Minibinder designs against Paracoccidioides cofilin

The target is cofilin from Paracoccidioides: MGFCQEAMRAIGDKTSPSLPLDAASTKALERLRGIDPKDRLKFVIFRITGRKKESHEIVVDVESAQGDYEEFREKLLEAKDEDGNHPGPRYGVFSGEFDLGSDGKRNKIALISWVPEGCHVFYSMLYGSALSDFKKLVNPQVTIQTDDKAALEWKEFEVACIGKQRG

The starting design is a 68-residue minibinder: SLEIIRRIVEDAVREEARRAREQGDRNLDLEAIEESAREVFAEHGMDPDNLSPEEAKVFRVTFRRAIQ

A model of the two together, with the target as the first chain:
């Protein structure tokens, strides 16, 4: 997995990620962070695939250059496991613009680790375990780990990204 | 009971975390955790493939806390 080695070097690591990204996932992260308006993505949703530890790989599930938050949210909520019979976890990455009042408008990259109710617990282990290393690759301003649909509502997501009502 | 699930998850993660730390391995062996947990679930007559929503939530929250 040549990309996994390059991603490790890019983040300056002796603490390597455990899961490789396929070529499309690498490109999607570059496009999410890129400045080229012809190539830039608004959001990407990733899933972990493979049947055994040695074959697990992070892949693109959905990517969108023009989608809004509601499309992103709907894609997370409709996600299924590999068999298609149960809700499936996902990593969602959204590039949003937020009005911070006197601080002006800021673009923020948000990572959502979505672990829905009804997913198999061993899948939840997989996504929970891989999150820390995946965060290092994404380098988001905000991370939300949730099993609650209410946390995905725009109002709650916006509060999490702005930080004013934290506490 | 829910306490049995919590203990199974905590013990399986702690054991594997100790192995990983001692061997200089950054990565938890999730297959080892799953195998260990399945054995203990079976000893209690429980099937981790058919947990109730409440049981599954305890599993997820406990695992998340344990790997912090």
């Amino acid at each position: 997995m040549g990309f996994c080695q390059e991603a490790m070097r890019a983040i300056g690591d002796k603490t390597s990620p455990s899961l490789p990204l396929d070529a499309a996932s690498t490109k999607a992260l570059e496009r999410l962070r890129g400045i080229d308006p012809k190539d830039r993505l608004k959001f990407v949703i990733f899933r972990i695939t493979g049947r055994k530890k040695e074959s697990h790989e992070i892949v693109v599930d959905v990517e969108s250059a023009q989608g809004d938050y509601e499309e992103f949210r709907e894609k997370l909520l409709e996600a299924k496991d590999e068999d298609g019979n149960h809700p499936g976890p996902r990593y969602g990455v959204f590039s949003g613009e937020f009005d911070l009042g006197s601080d002006g408008k800021r673009n923020k990259i948000a990572l959502i680790s979505w672990v829905p109710e009804g997913c198999h617990v061993f899948y939840s282990m997989l996504y929970g375990s891989a999150l820390s290393d995946f965060k290092k690759l994404v380098n988001p301003q905000v991370t939300i780990q949730t099993d609650d649909k209410a946390a995905l509502e725009w109002k709650e997501f916006e509060v999490a990204c702005i930080g004013k009502q934290r506490g | 009971s829910l306490e049995i699930i919590r203990r199974i998850v905590e013990d399986a993660v702690r054991e594997e975390a100790r192995r990983a730390r001692e061997q200089g391995d950054r990565n938890l062996d999730l297959e080892a955790i799953e195998e260990s947990a399945r054995e203990v679930f079976a000893e209690h007559g429980m099937d981790p493939d058919n947990l109730s929503p409440e049981e599954a939530k305890v599993f997820r929250v406990t695992f998340r806390r344990a790997i912090q």

Every structure and every effect on binding described here is a computed prediction, not a measurement.

The first variant, D49Q+R60K, is expected to be a much weaker binder than the starting design. Binder loop residue D49 hydrogen-bonds to target H120, whereas glutamine only rests against it. In helix 3, lysine keeps R60's salt bridge to target D147 and its contact with S124, but no longer packs against D147. Binder R26 also loses a salt bridge to target D133. The mutations come together, so neither can take the blame alone.

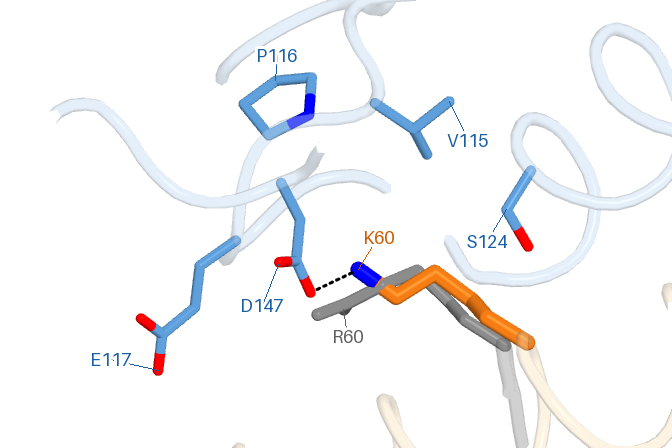
R60K near target S124 and D147, with the old side chain in gray, the new one in orange and target residues in blue. Throughout, dashed lines are the polar contacts of just the one model drawn; the text counts only contacts that most of the models share.

F63L is predicted to diminish binding sharply. In the starting design, F63 of binder helix 3 lies against target M125 and S129. With leucine there, no reliable bound arrangement emerges. Leucine is still hydrophobic, so the broad, flat aromatic ring may be what this helical surface needs.

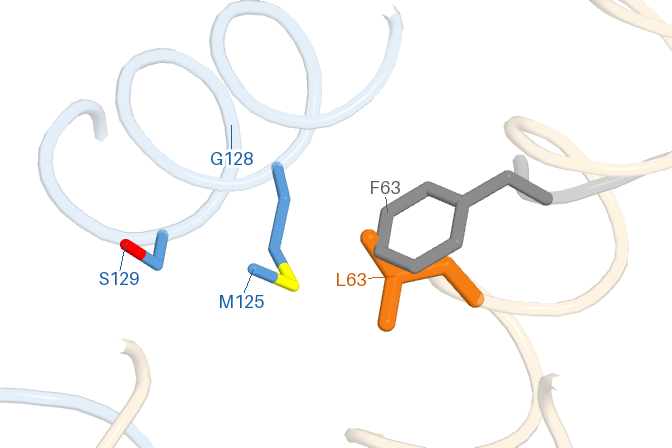
F63L beside target M125, G128 and S129.

I33M+I67V scores far below the starting design. Methionine in binder helix 2 keeps the contact I33 makes with target M125. In helix 3, I67 covers target G128 and S129, while the shorter valine only grazes G128. New contacts from binder A37 to target F122 and binder F63 to target G128 do not compensate. Lost reach at 67 is a plausible cause, but methionine's greater flexibility could also contribute.

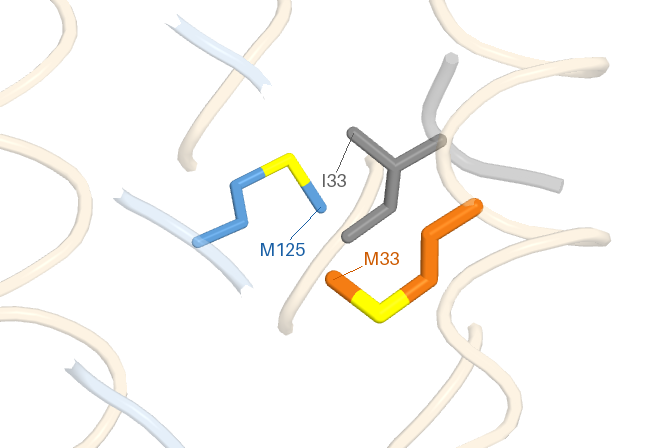
I33M next to target M125.

V61E is predicted to be beneficial and becomes the current lead. V61, in binder helix 3, has no consistent contact with the target. The glutamate brings a negative charge near target D147, which would ordinarily be unfavorable, but binder K57 now forms a salt bridge with that aspartate. The gain may be indirect, with E61 helping to position the lysine one helical turn away.

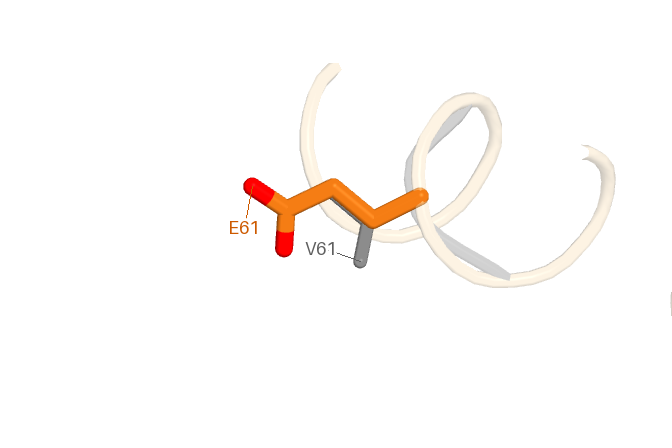
V61E, with no target residue close enough to be drawn.

With R64T, predicted binding is weaker than for the current lead. The long R64 side chain reaches from binder helix 3 to lie against target Q145, which threonine scarcely reaches. Binder R60 picks up a contact with target V115, but the loss of reach, or threonine's poorer fit in a helix, seems to matter more.

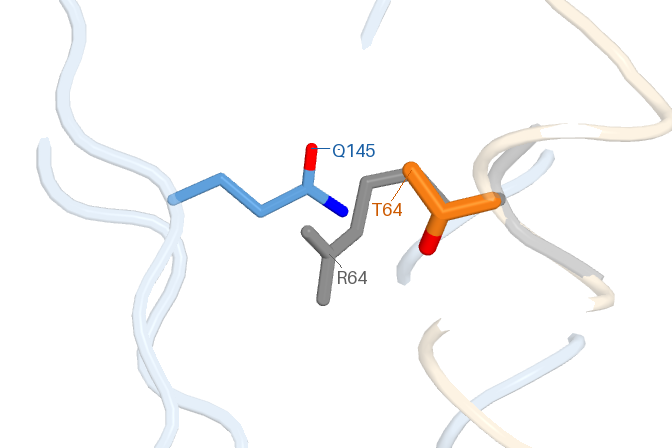
R64T and target Q145.

A56K is predicted to be neutral, and the current lead stands. A56 in binder helix 3 only brushes target V121. Lysine packs against that valine and hydrogen-bonds to the backbone of target loop residues G118 and C119. The cost of ordering a flexible, well-hydrated side chain may cancel what these contacts offer.

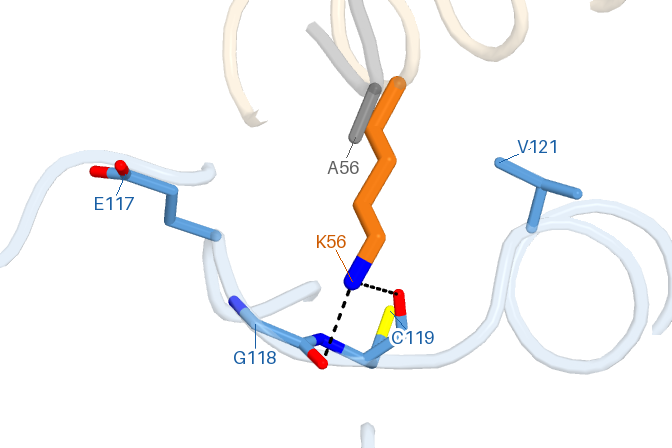
A56K among target E117, G118, C119 and V121.

F63L, now made on the lead carrying V61E, is again expected to be a far weaker binder. Replacing the ring that covers target M125 and S129 once more leaves the binder without a dependable placement. The added K57 salt bridge to the target apparently cannot make up for it.

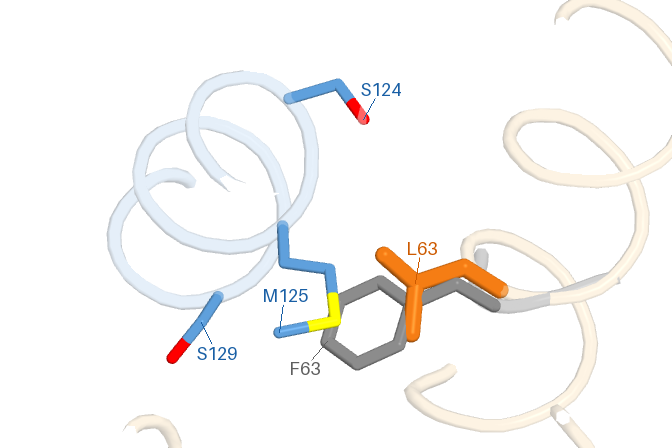
F63L overlaid on the earlier design's pose, near target S124, M125 and S129.

R60Y is predicted to be strongly deleterious. Binder R60 lies along target S124 and D147 and pairs with the aspartate's charge. Tyrosine is uncharged and rigid, and the variant yields no convincing complex. Either the missing salt bridge or the difficulty of fitting a ring here could be responsible.

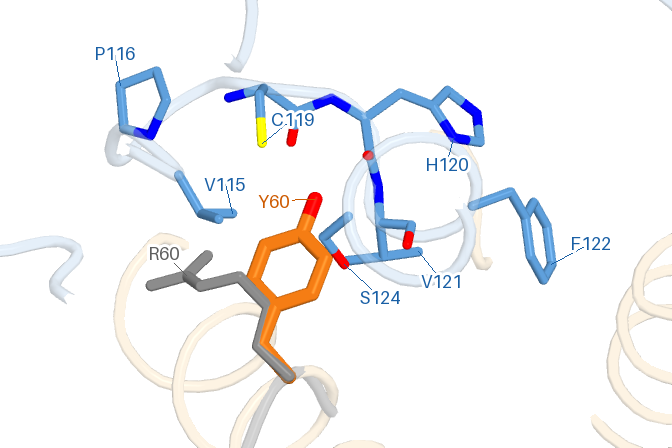
R60Y overlaid on the earlier design's pose, near target V115, H120, V121 and S124.

D49V scores well below the current lead, by a large margin. Valine in this binder loop still touches target H120 but cannot hydrogen-bond to it, and an added contact between binder I67 and target S129 is no remedy. Glutamine lost the same bond in the first variant. Together they suggest that proximity to the histidine is insufficient and that aspartate's short, charged acceptor suits it.

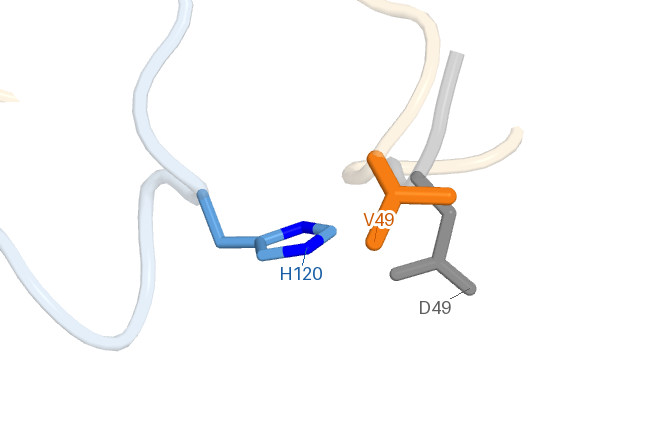
D49V against target H120.

N27Y is predicted to diminish binding. Binder loop residue N27 makes only glancing contact with target K53. Tyrosine instead packs against target P17 and S18 and hydrogen-bonds to D133, while binder I67 gains contact with target S129. These additions do not explain the decline, though the loop may have to strain to place the ring.

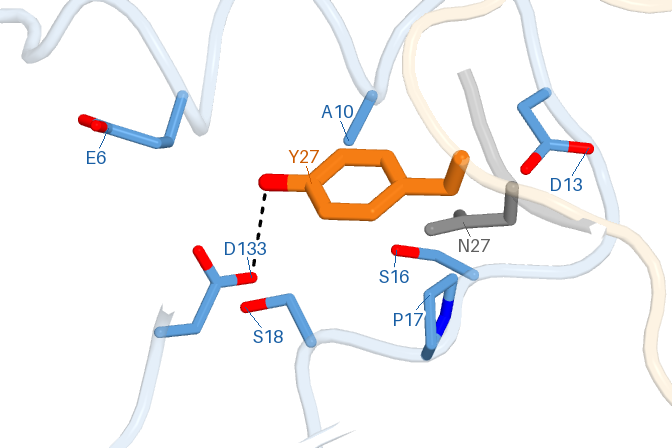
N27Y near target P17, S18 and D133.

Predicted binding is much weaker with F63V. Valine retains contact with target M125 but loses S129, and neighboring binder R64 comes away from target Q145. As with leucine, a smaller aliphatic group seems unable to replace the ring, which may help seat this whole stretch of helix 3.

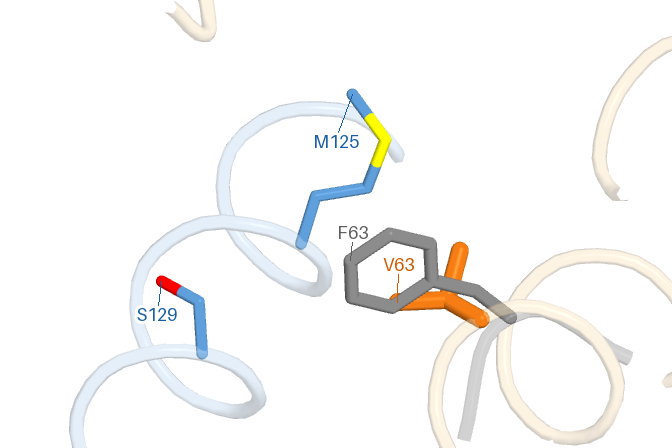
F63V facing target M125 and S129.

F59K is expected to be a much weaker binder. F59 in binder helix 3 sits on a hydrophobic patch formed by target V121, F122 and M125, and the lysine variant has no well-defined binding mode in the model. Exchanging the ring for a charge probably removes central packing and penalizes burial of the site.

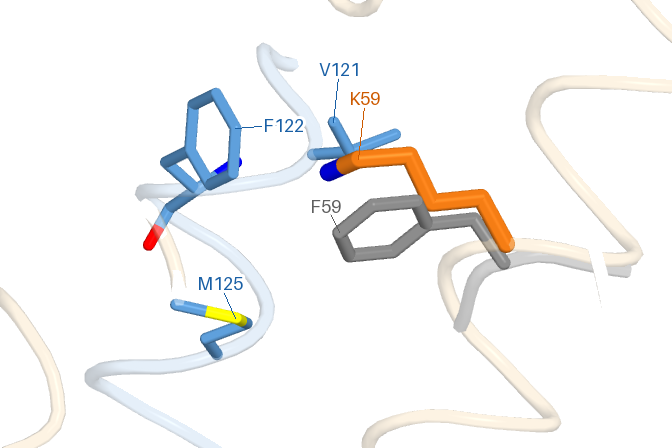
F59K overlaid on the earlier design's pose, by target V121, F122 and M125.

P53Y is also predicted to be highly deleterious. Binder P53, early in helix 3, rests against target E117. With tyrosine, the complex cannot be placed with confidence. Proline is compact and well suited to the first turn of a helix, so the mutation may disturb the binder's shape as well as crowd the target loop.

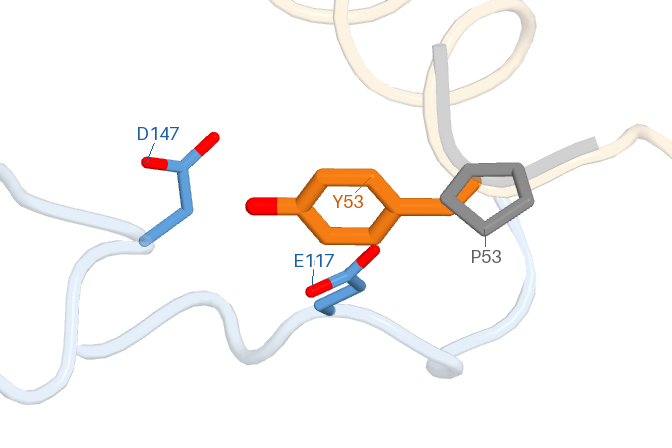
P53Y overlaid on the earlier design's pose, near target E117 and D147.

N27H scores about level with the current lead and is not kept. Histidine trades asparagine's faint contact with target K53 for packing against S18. The smaller ring may be easier to accommodate than tyrosine, but neither variant suggests a benefit from reaching toward this target loop.

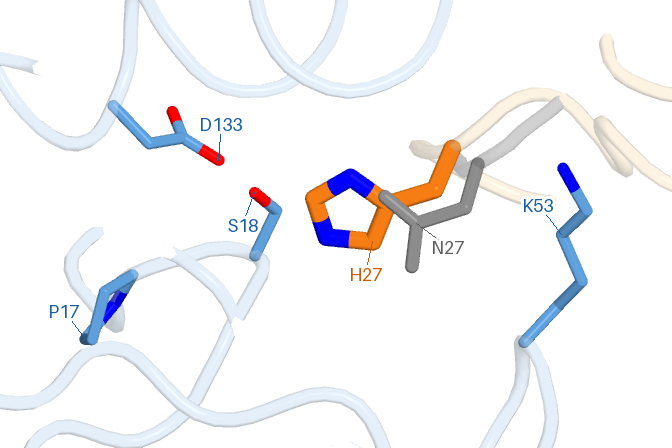
N27H with target P17, S18, K53 and D133.

P48I is predicted to boost binding, and it joins V61E in the current lead. Proline in this binder loop packs against target F122, whereas isoleucine packs against V121. The surrounding contacts rearrange: binder L30 gains target F122 and binder I67 gains S129, while binder R38 and F59 lose F122 and binder L51 loses its packing on V121. A branched hydrophobic side chain plausibly suits V121, although freeing the loop from proline's constraint may also help.

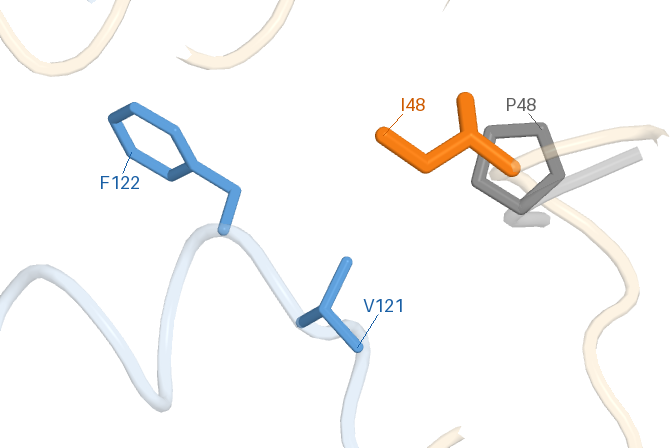
P48I beside target V121 and F122.

D29W scores far below this new lead. Binder loop residue D29 hardly meets target K53, while tryptophan packs against target M8, I11 and S129. The binder shifts, and its R26 gains hydrogen bonds to target P17 and S129, but binder E34 loses target F122 and binder F63 loses S129. The bulky ring appears to gain peripheral contacts at the expense of the central fit.

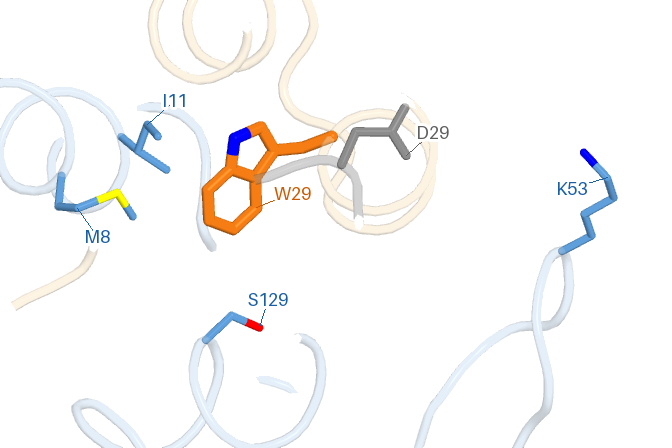
D29W among target M8, I11, K53 and S129.

L51Y is predicted to diminish binding greatly. In the current lead, binder loop residue L51 only skims target V121, and tyrosine does the same. The contacts do not explain the result. Leucine may support the loop that presents I48 and D49.

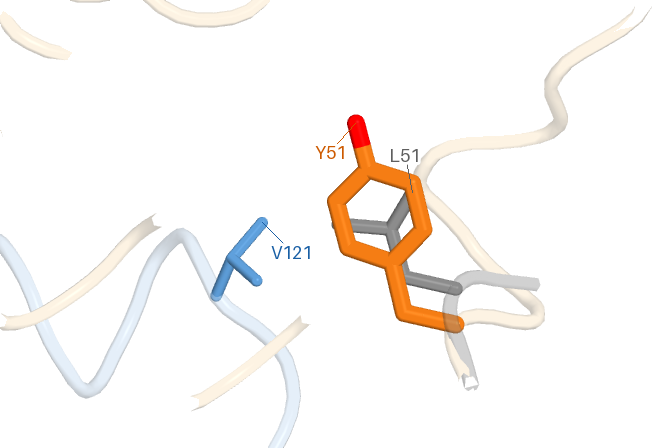
L51Y near target V121.

D25A+A56K is expected to be a stronger binder and becomes the current lead. Neither aspartate nor alanine at binder loop position 25 holds a contact with the target. K56 replaces alanine's light touch on target V121 with a hydrogen bond to the G118 backbone. The binder shifts: its E31 hydrogen-bonds to the backbone of target K53 and packs against that residue, and its E34 meets target K52. Binder L30 gives up target F122, and binder R60 gives up S124. A56K alone was neutral on an earlier lead, but D25A is never tested alone, so the credit belongs to the pair.

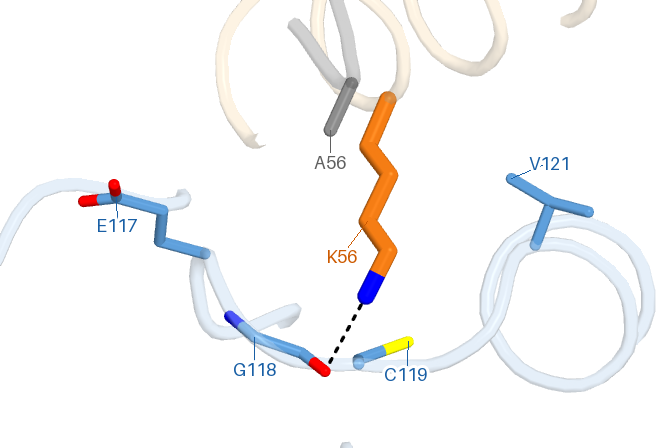
A56K with target E117, G118, C119 and V121.

The best design overall carries D25A+P48I+A56K+V61E. It scores far above the starting design, and its modelled interface is confident.

Its sequence is: SLEIIRRIVEDAVREEARRAREQGARNLDLEAIEESAREVFAEHGMDIDNLSPEEKKVFRETFRRAIQ

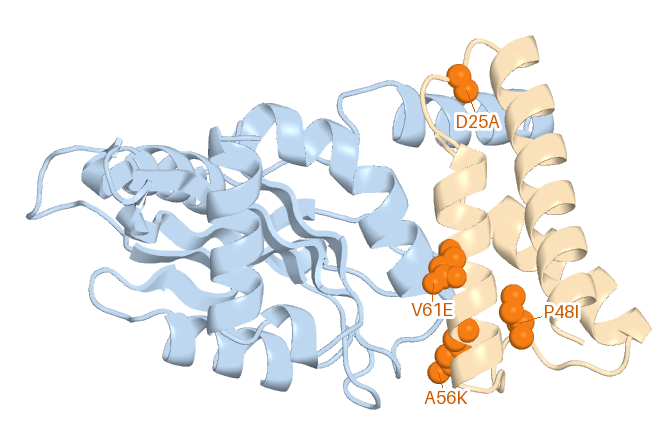
The final complex, with the target in pale blue, the binder in pale orange and side chains that differ from the start as orange spheres.

The predictions favor a binder that covers the target helix from V121 to S129 with hydrophobic side chains. Binder F59 lies on V121 and M125, and F63 on M125 and S129. Both are best kept as phenylalanine, since lysine at 59 and smaller aliphatic residues at 63 carry large predicted costs. Isoleucine is preferred to proline at 48, against V121. Binder L30, I33 and I67 complete this surface, though none is tested alone.

Around that center, the predictions favor specific polar partners: binder D49 for target H120, binder R60 and K57 for target D147, and a long side chain such as R64 near target Q145. In the best design, binder E31 and E34 meet the target's K52 and K53 loop, and K56 reaches the G118 backbone. Glutamate at 61 is favored despite its proximity to D147, and alanine at 25 is supported only together with K56.

The changes to avoid are those that shrink the aromatic core, put a charge at 59, or remove the polar partners at 49 and 60. Tyrosine at binder positions 27, 51, 53 or 60 and tryptophan at 29 all weaken predicted binding, even where they add contacts. Binder P53 and L51 are worth keeping despite their modest footprints, perhaps because they shape the binder itself.